# Substitutions in a nanobody against a bacterial tetratricopeptide repeat protein

One glutamate on the target's helical surface meets three residues of the starting nanobody's CDR2 loop at once. The target is a bacterial tetratricopeptide repeat-containing protein, and its binding site mixes charged residues like this one with a hydrophobic patch. Every structure and binding effect described here comes from computation, not experiment.

Target sequence: MLSTEHRQRLLDIANAGCSKGLVVEARAIYEGLLTLDPDMAPANIGLALSHIVLNEFAEGEELLREKVLAADPADQEARAMLGLCLTLAGRCNDAEDILEPLSREGGPRAELATTLLERARQ

Starting nanobody: QVQLVESGGGLVQAGGSLRLSCAASGSTILLETMGWYRQAPGKERELVAAIRRVSGSTYYADSVKGRFTISRDNAKNTVYLQMNSLKPEDTAVYYCAAKLAFYNELYWGQGTQVTVSS

Numbering is sequential along each chain, not by an antibody scheme, which makes that glutamate Glu111. Each design is made from, and compared with, the current lead, initially the starting nanobody.

## Design 1: L30F

Is L30F a stronger binder, a weaker binder or no change?

Result: A much weaker binder, by prediction. In CDR1, Leu30 packs against the target's Leu84, but with phenylalanine the complex cannot be modelled reliably. The rigid ring may be too bulky for this spot.

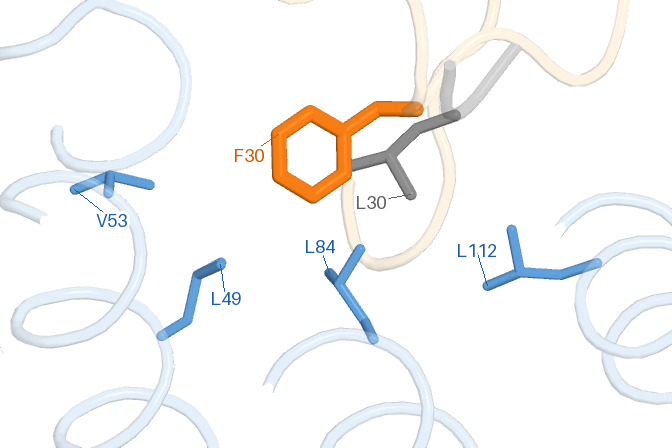
L30F near the target's Leu84 and Leu112, with the old side chain gray, the new one orange and target residues blue. In every panel, a dashed line is a polar contact in that particular model; the text goes by what most predictions agree on, which may be fewer bonds.

## Design 2: S55G

True or false: the S55G variant and the current lead bind about equally.

Result: False; the variant is predicted to bind far worse. Ser55 in CDR2 hydrogen-bonds to the target's Glu111, while the glycine variant finds no dependable pose. Losing the side chain, or loosening the loop, could be responsible.

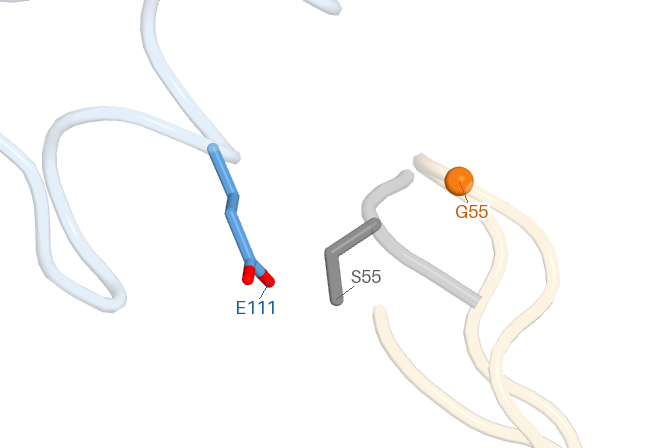
S55G beside the target's Glu111.

## Design 3: Y103N

Is there any binding benefit from Y103N?

Result: Yes, a predicted benefit. Tyr103 in CDR3 lies against the target's Cys18, Ser19 and Leu49. The smaller asparagine rests on Ala16 instead, and the binder's Leu30 gains contact with the target's Leu112. Removing the ring may let the nanobody settle more closely. This design becomes the current lead.

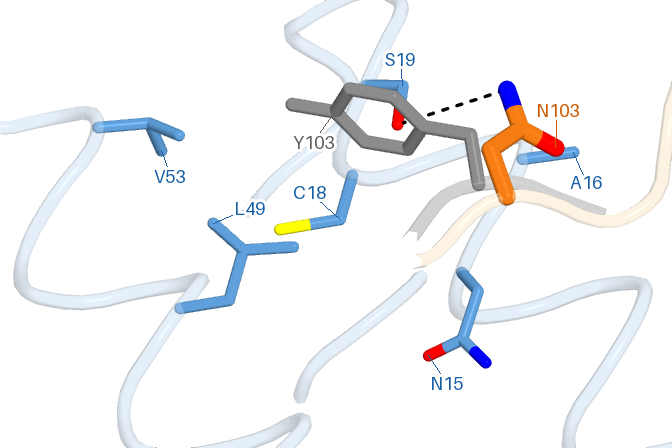
Y103N among the target's Ala16, Cys18, Ser19 and Leu49.

## Design 4: S55N

Suppose S55N is introduced. What happens to binding?

Result: It is predicted to weaken sharply. Asparagine only grazes the target's Glu111, where serine makes a hydrogen bond. The binder's Ile29 picks up the target's Leu84, but Leu30 loses Leu112. Being polar is apparently not enough at position 55.

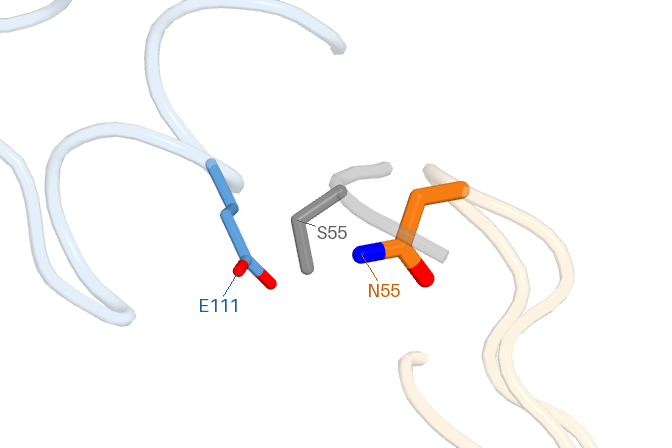
S55N next to the target's Glu111.

## Design 5: L30V/N103H

Does L30V/N103H weaken the interaction?

Result: Yes, greatly, according to the prediction. In the current lead, Leu30 touches the target's Leu84 and Leu112, and Asn103 touches Ala16. The variant yields no trustworthy pose. Valine may be too short or histidine too large, but the effects cannot be separated.

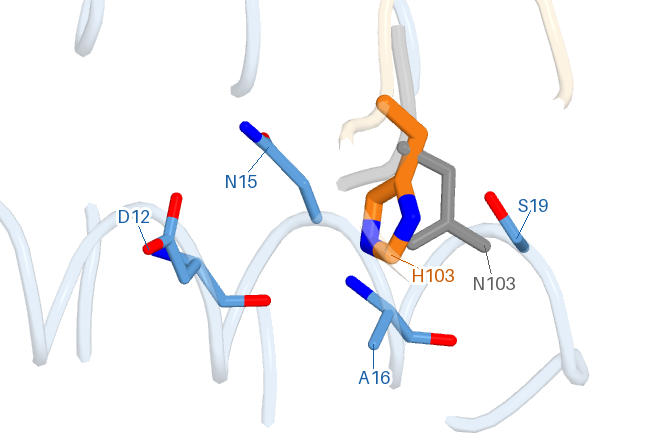
N103H near the target's Asn15, Ala16 and Ser19, with the variant laid onto the earlier design's pose.

## Design 6: F102N

Is the F102N variant likely to gain or lose affinity?

Result: It is expected to lose a great deal. Phe102 in CDR3 packs against the target's Ala80, Met81 and Leu112; with asparagine, the binder's placement becomes uncertain. A small polar amide is probably a poor partner for this hydrophobic patch.

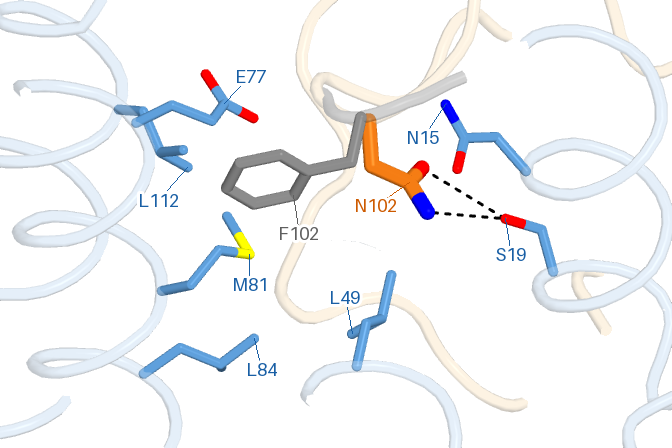
F102N near the target's Met81, Leu84 and Leu112.

## Design 7: V54Q/S55Y

Where does V54Q/S55Y belong: stronger binder, weaker binder or no change?

Result: Essentially no predicted change. In CDR2, Gln54 keeps valine's contacts with the target's Glu111 and Thr114 and adds hydrogen bonds to Thr115 and Glu118. Tyr55 packs against Glu111 in place of serine's hydrogen bond, and the binder's Ile29 reaches the target's Leu84. Gains and losses may cancel, or the new bonds may be worth little because water offers similar ones. The current lead stays.

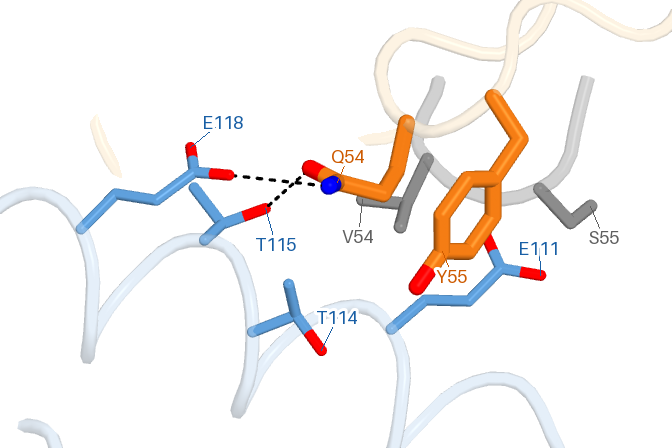
V54Q/S55Y with the target's Glu111, Thr114, Thr115 and Glu118.

## Design 8: F102L/N103A

The claim is that F102L/N103A binds about as well as the current lead. True or false?

Result: False; modelled binding is far worse. Phe102 covers the target's Ala80, Met81 and Leu112, with Asn103 on Ala16, but shrinking both leaves no convincing pose. Leucine may fill the patch too poorly, although the alanine could equally be at fault.

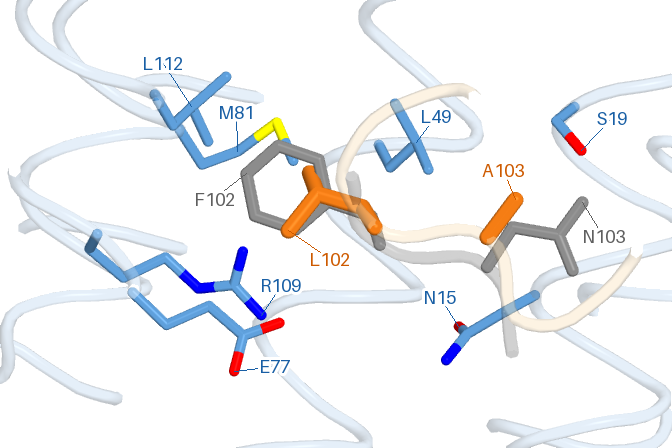
F102L/N103A near the target's Asn15, Ser19, Met81 and Leu112.

## Design 9: F102Y

Does F102Y bring any binding benefit?

Result: None; it is a predicted liability. Tyrosine retains the target's Met81 and Leu112 and touches Arg109, but loses Ala80. The binder's Asn103 adds contact with the target's Ser19. Tyrosine's hydroxyl makes no evident hydrogen bond, so it may be costly to accommodate in this nonpolar patch.

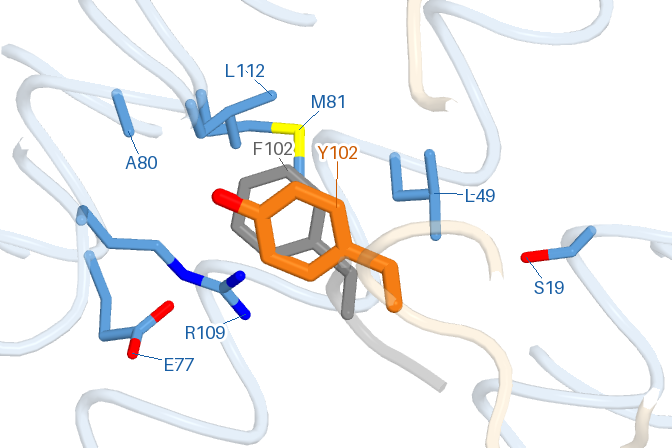
F102Y among the target's Ala80, Met81, Arg109 and Leu112.

## Design 10: R52Q

If R52Q is introduced, how does binding respond?

Result: It is expected to weaken. Arg52 in CDR2 both packs against the target's Glu111 and forms a salt bridge with it. Glutamine, shorter and neutral, hardly reaches that residue, suggesting that arginine's charge, length or both are useful.

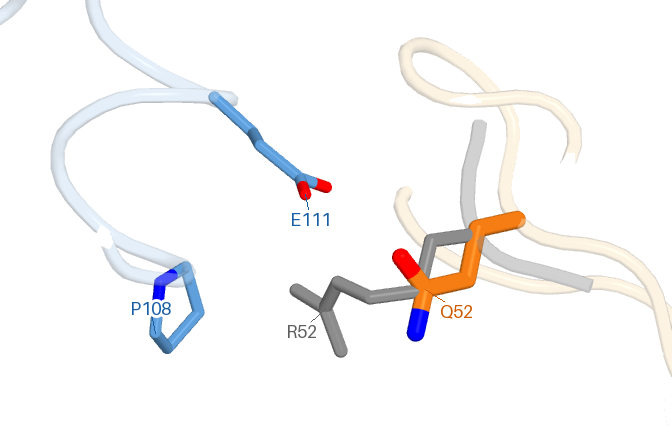
R52Q beside the target's Pro108 and Glu111.

## Design 11: F102W

Does F102W weaken the interaction?

Result: No, the modelled interaction tightens. Tryptophan keeps phenylalanine's contacts with the target's Ala80, Met81 and Leu112, packs against Arg109 and hydrogen-bonds to Glu77. Its broad ring probably covers the patch more fully, and its NH, unlike tyrosine's hydroxyl, finds a partner. The current lead now carries Y103N/F102W.

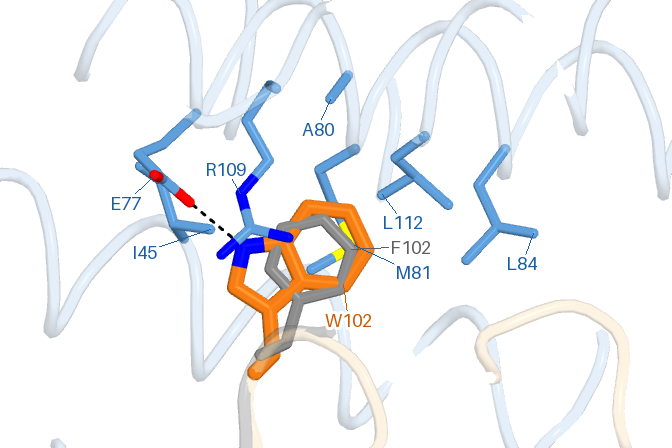
F102W with the target's Glu77, Ala80, Met81, Arg109 and Leu112.

## Design 12: E32D

Should the E32D variant gain or lose affinity?

Result: It is predicted to lose affinity. Glu32 in CDR1 forms a salt bridge with the target's Arg109. Aspartate, one carbon shorter, misses that bridge and sits near the target's Glu111, where like charges probably repel. Keeping a charge does not guarantee keeping its placement.

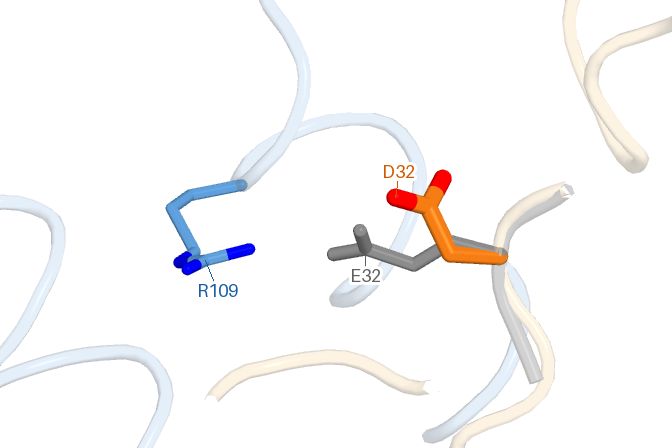
E32D near the target's Arg109.

## Design 13: E32V

Does E32V count as a stronger binder, a weaker binder or no change?

Result: A weaker binder, as computed. Valine gives up the salt bridge to the target's Arg109 and merely brushes Leu112. The binder's Ile29 gains the target's Leu84, while Ser55 loses its hydrogen bond to Glu111. Both substitutions at position 32 break the bridge, making it the likely common cause.

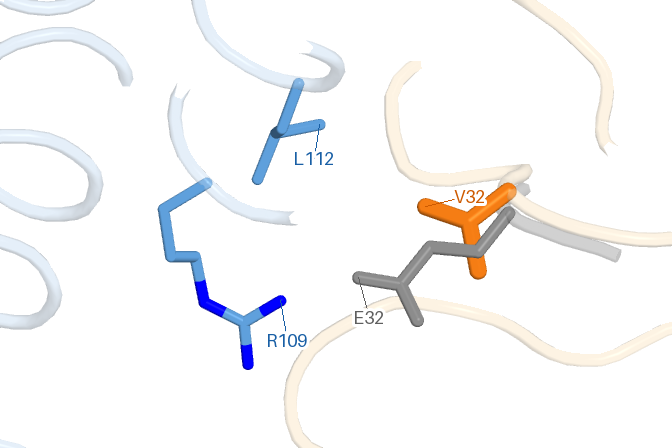
E32V near the target's Arg109 and Leu112.

## Design 14: L30F/N103L

True or false: L30F/N103L and the current lead bind about equally.

Result: False; the prediction is far worse binding. In the current lead, Leu30 contacts the target's Leu84 and Leu112, and Asn103 contacts Ala16 and Ser19. No reliable complex emerges for the variant. L30F alone has this effect on the starting nanobody, so little can be concluded about Leu103.

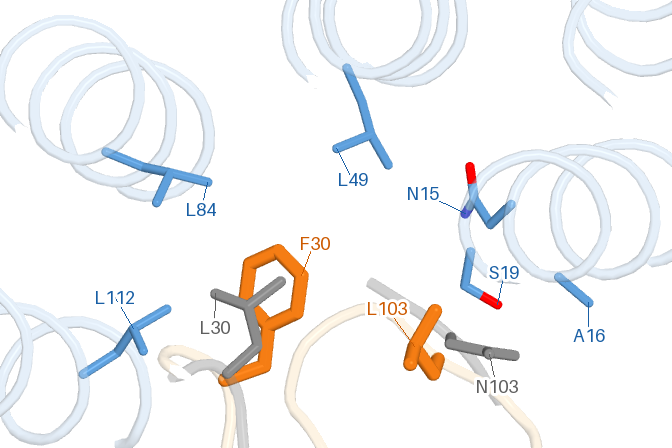
L30F/N103L near the target's Ala16, Ser19, Leu84 and Leu112.

## Design 15: I29L/S55T

Is any binding benefit gained from I29L/S55T?

Result: Yes, a computed benefit. Leu29 in CDR1 packs against the target's Leu116 and Arg119, just as isoleucine does. Thr55 packs against Glu111 without serine's hydrogen bond. These contacts do not explain the gain, and neither substitution can be credited alone. Both are carried into the current lead.

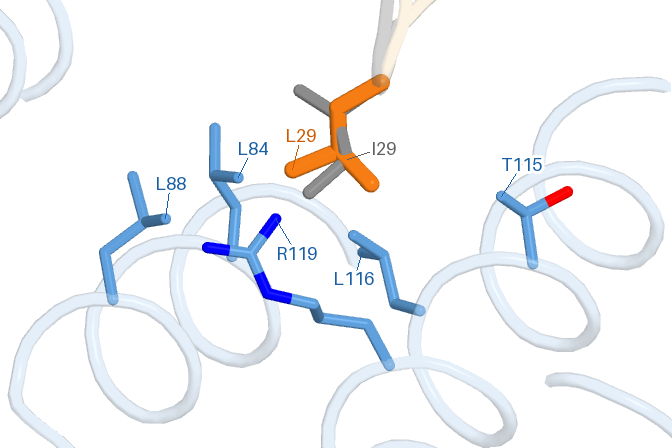
I29L near the target's Leu88, Leu116 and Arg119.

## Design 16: L29G

Suppose L29G is introduced. What becomes of binding?

Result: It is predicted to weaken greatly. Leucine's packing against the target's Leu116 and Arg119 disappears, and the nanobody adopts a different pose, with Gly29 making a backbone-to-backbone hydrogen bond to the target's Val53. The hydrophobic side chain probably helps anchor the original arrangement.

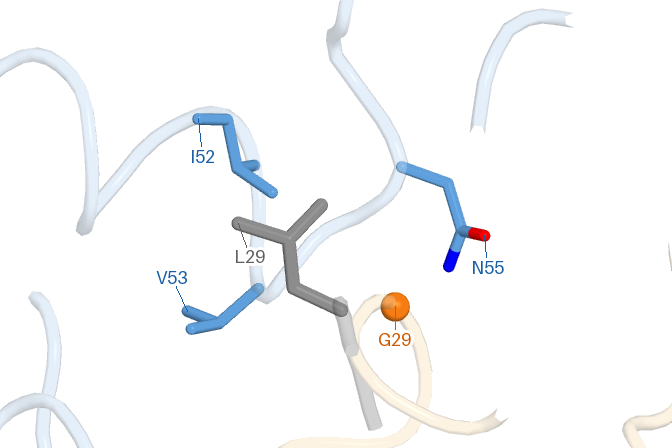
L29G near the target's Ile52, Val53 and Asn55, with the old binder laid onto the new pose.

## What the target wants from a binder

The best design overall is design 15, carrying I29L/S55T/F102W/Y103N. Its interface is confidently modelled, and it is predicted to bind far better than the starting nanobody.

Final sequence: QVQLVESGGGLVQAGGSLRLSCAASGSTLLLETMGWYRQAPGKERELVAAIRRVTGSTYYADSVKGRFTISRDNAKNTVYLQMNSLKPEDTAVYYCAAKLAWNNELYWGQGTQVTVSS

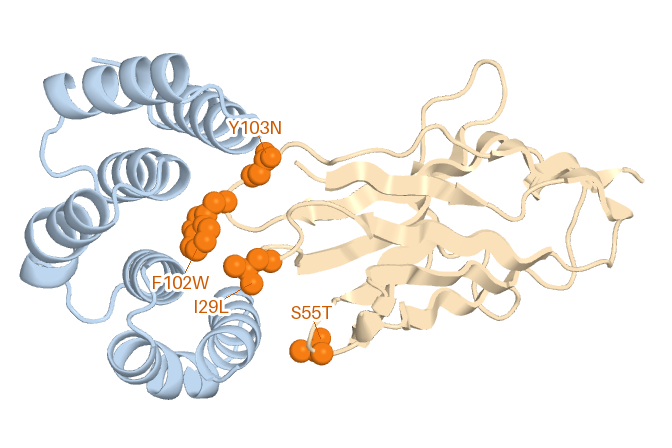
The final complex, with the target pale blue, the binder pale orange and side chains that differ from the start as orange spheres.

In CDR3, the predictions favor tryptophan at position 102, covering the target's Ala80, Met81 and Leu112 while hydrogen-bonding to Glu77. At 103, they prefer the small asparagine to tyrosine. The binder's Asn104 and Glu105 pair with the target's Asp12 and Lys20, respectively, though their importance is untested.

In CDR1, they favor aliphatic side chains: Leu29 against the target's Leu116 and Arg119, and Leu30 against Leu84 and Leu112. They also favor long charged residues at two positions, the binder's Glu32 for the target's Arg109 and the binder's Arg52 for the target's Glu111. Position 55 appears to need real contact with Glu111, whether by hydrogen bond or by packing.

The predictions argue against glycine at binder position 29, phenylalanine at 30, glycine or asparagine at 55, asparagine or tyrosine at 102, and shortening or neutralizing the salt-bridging side chains at 32 and 52.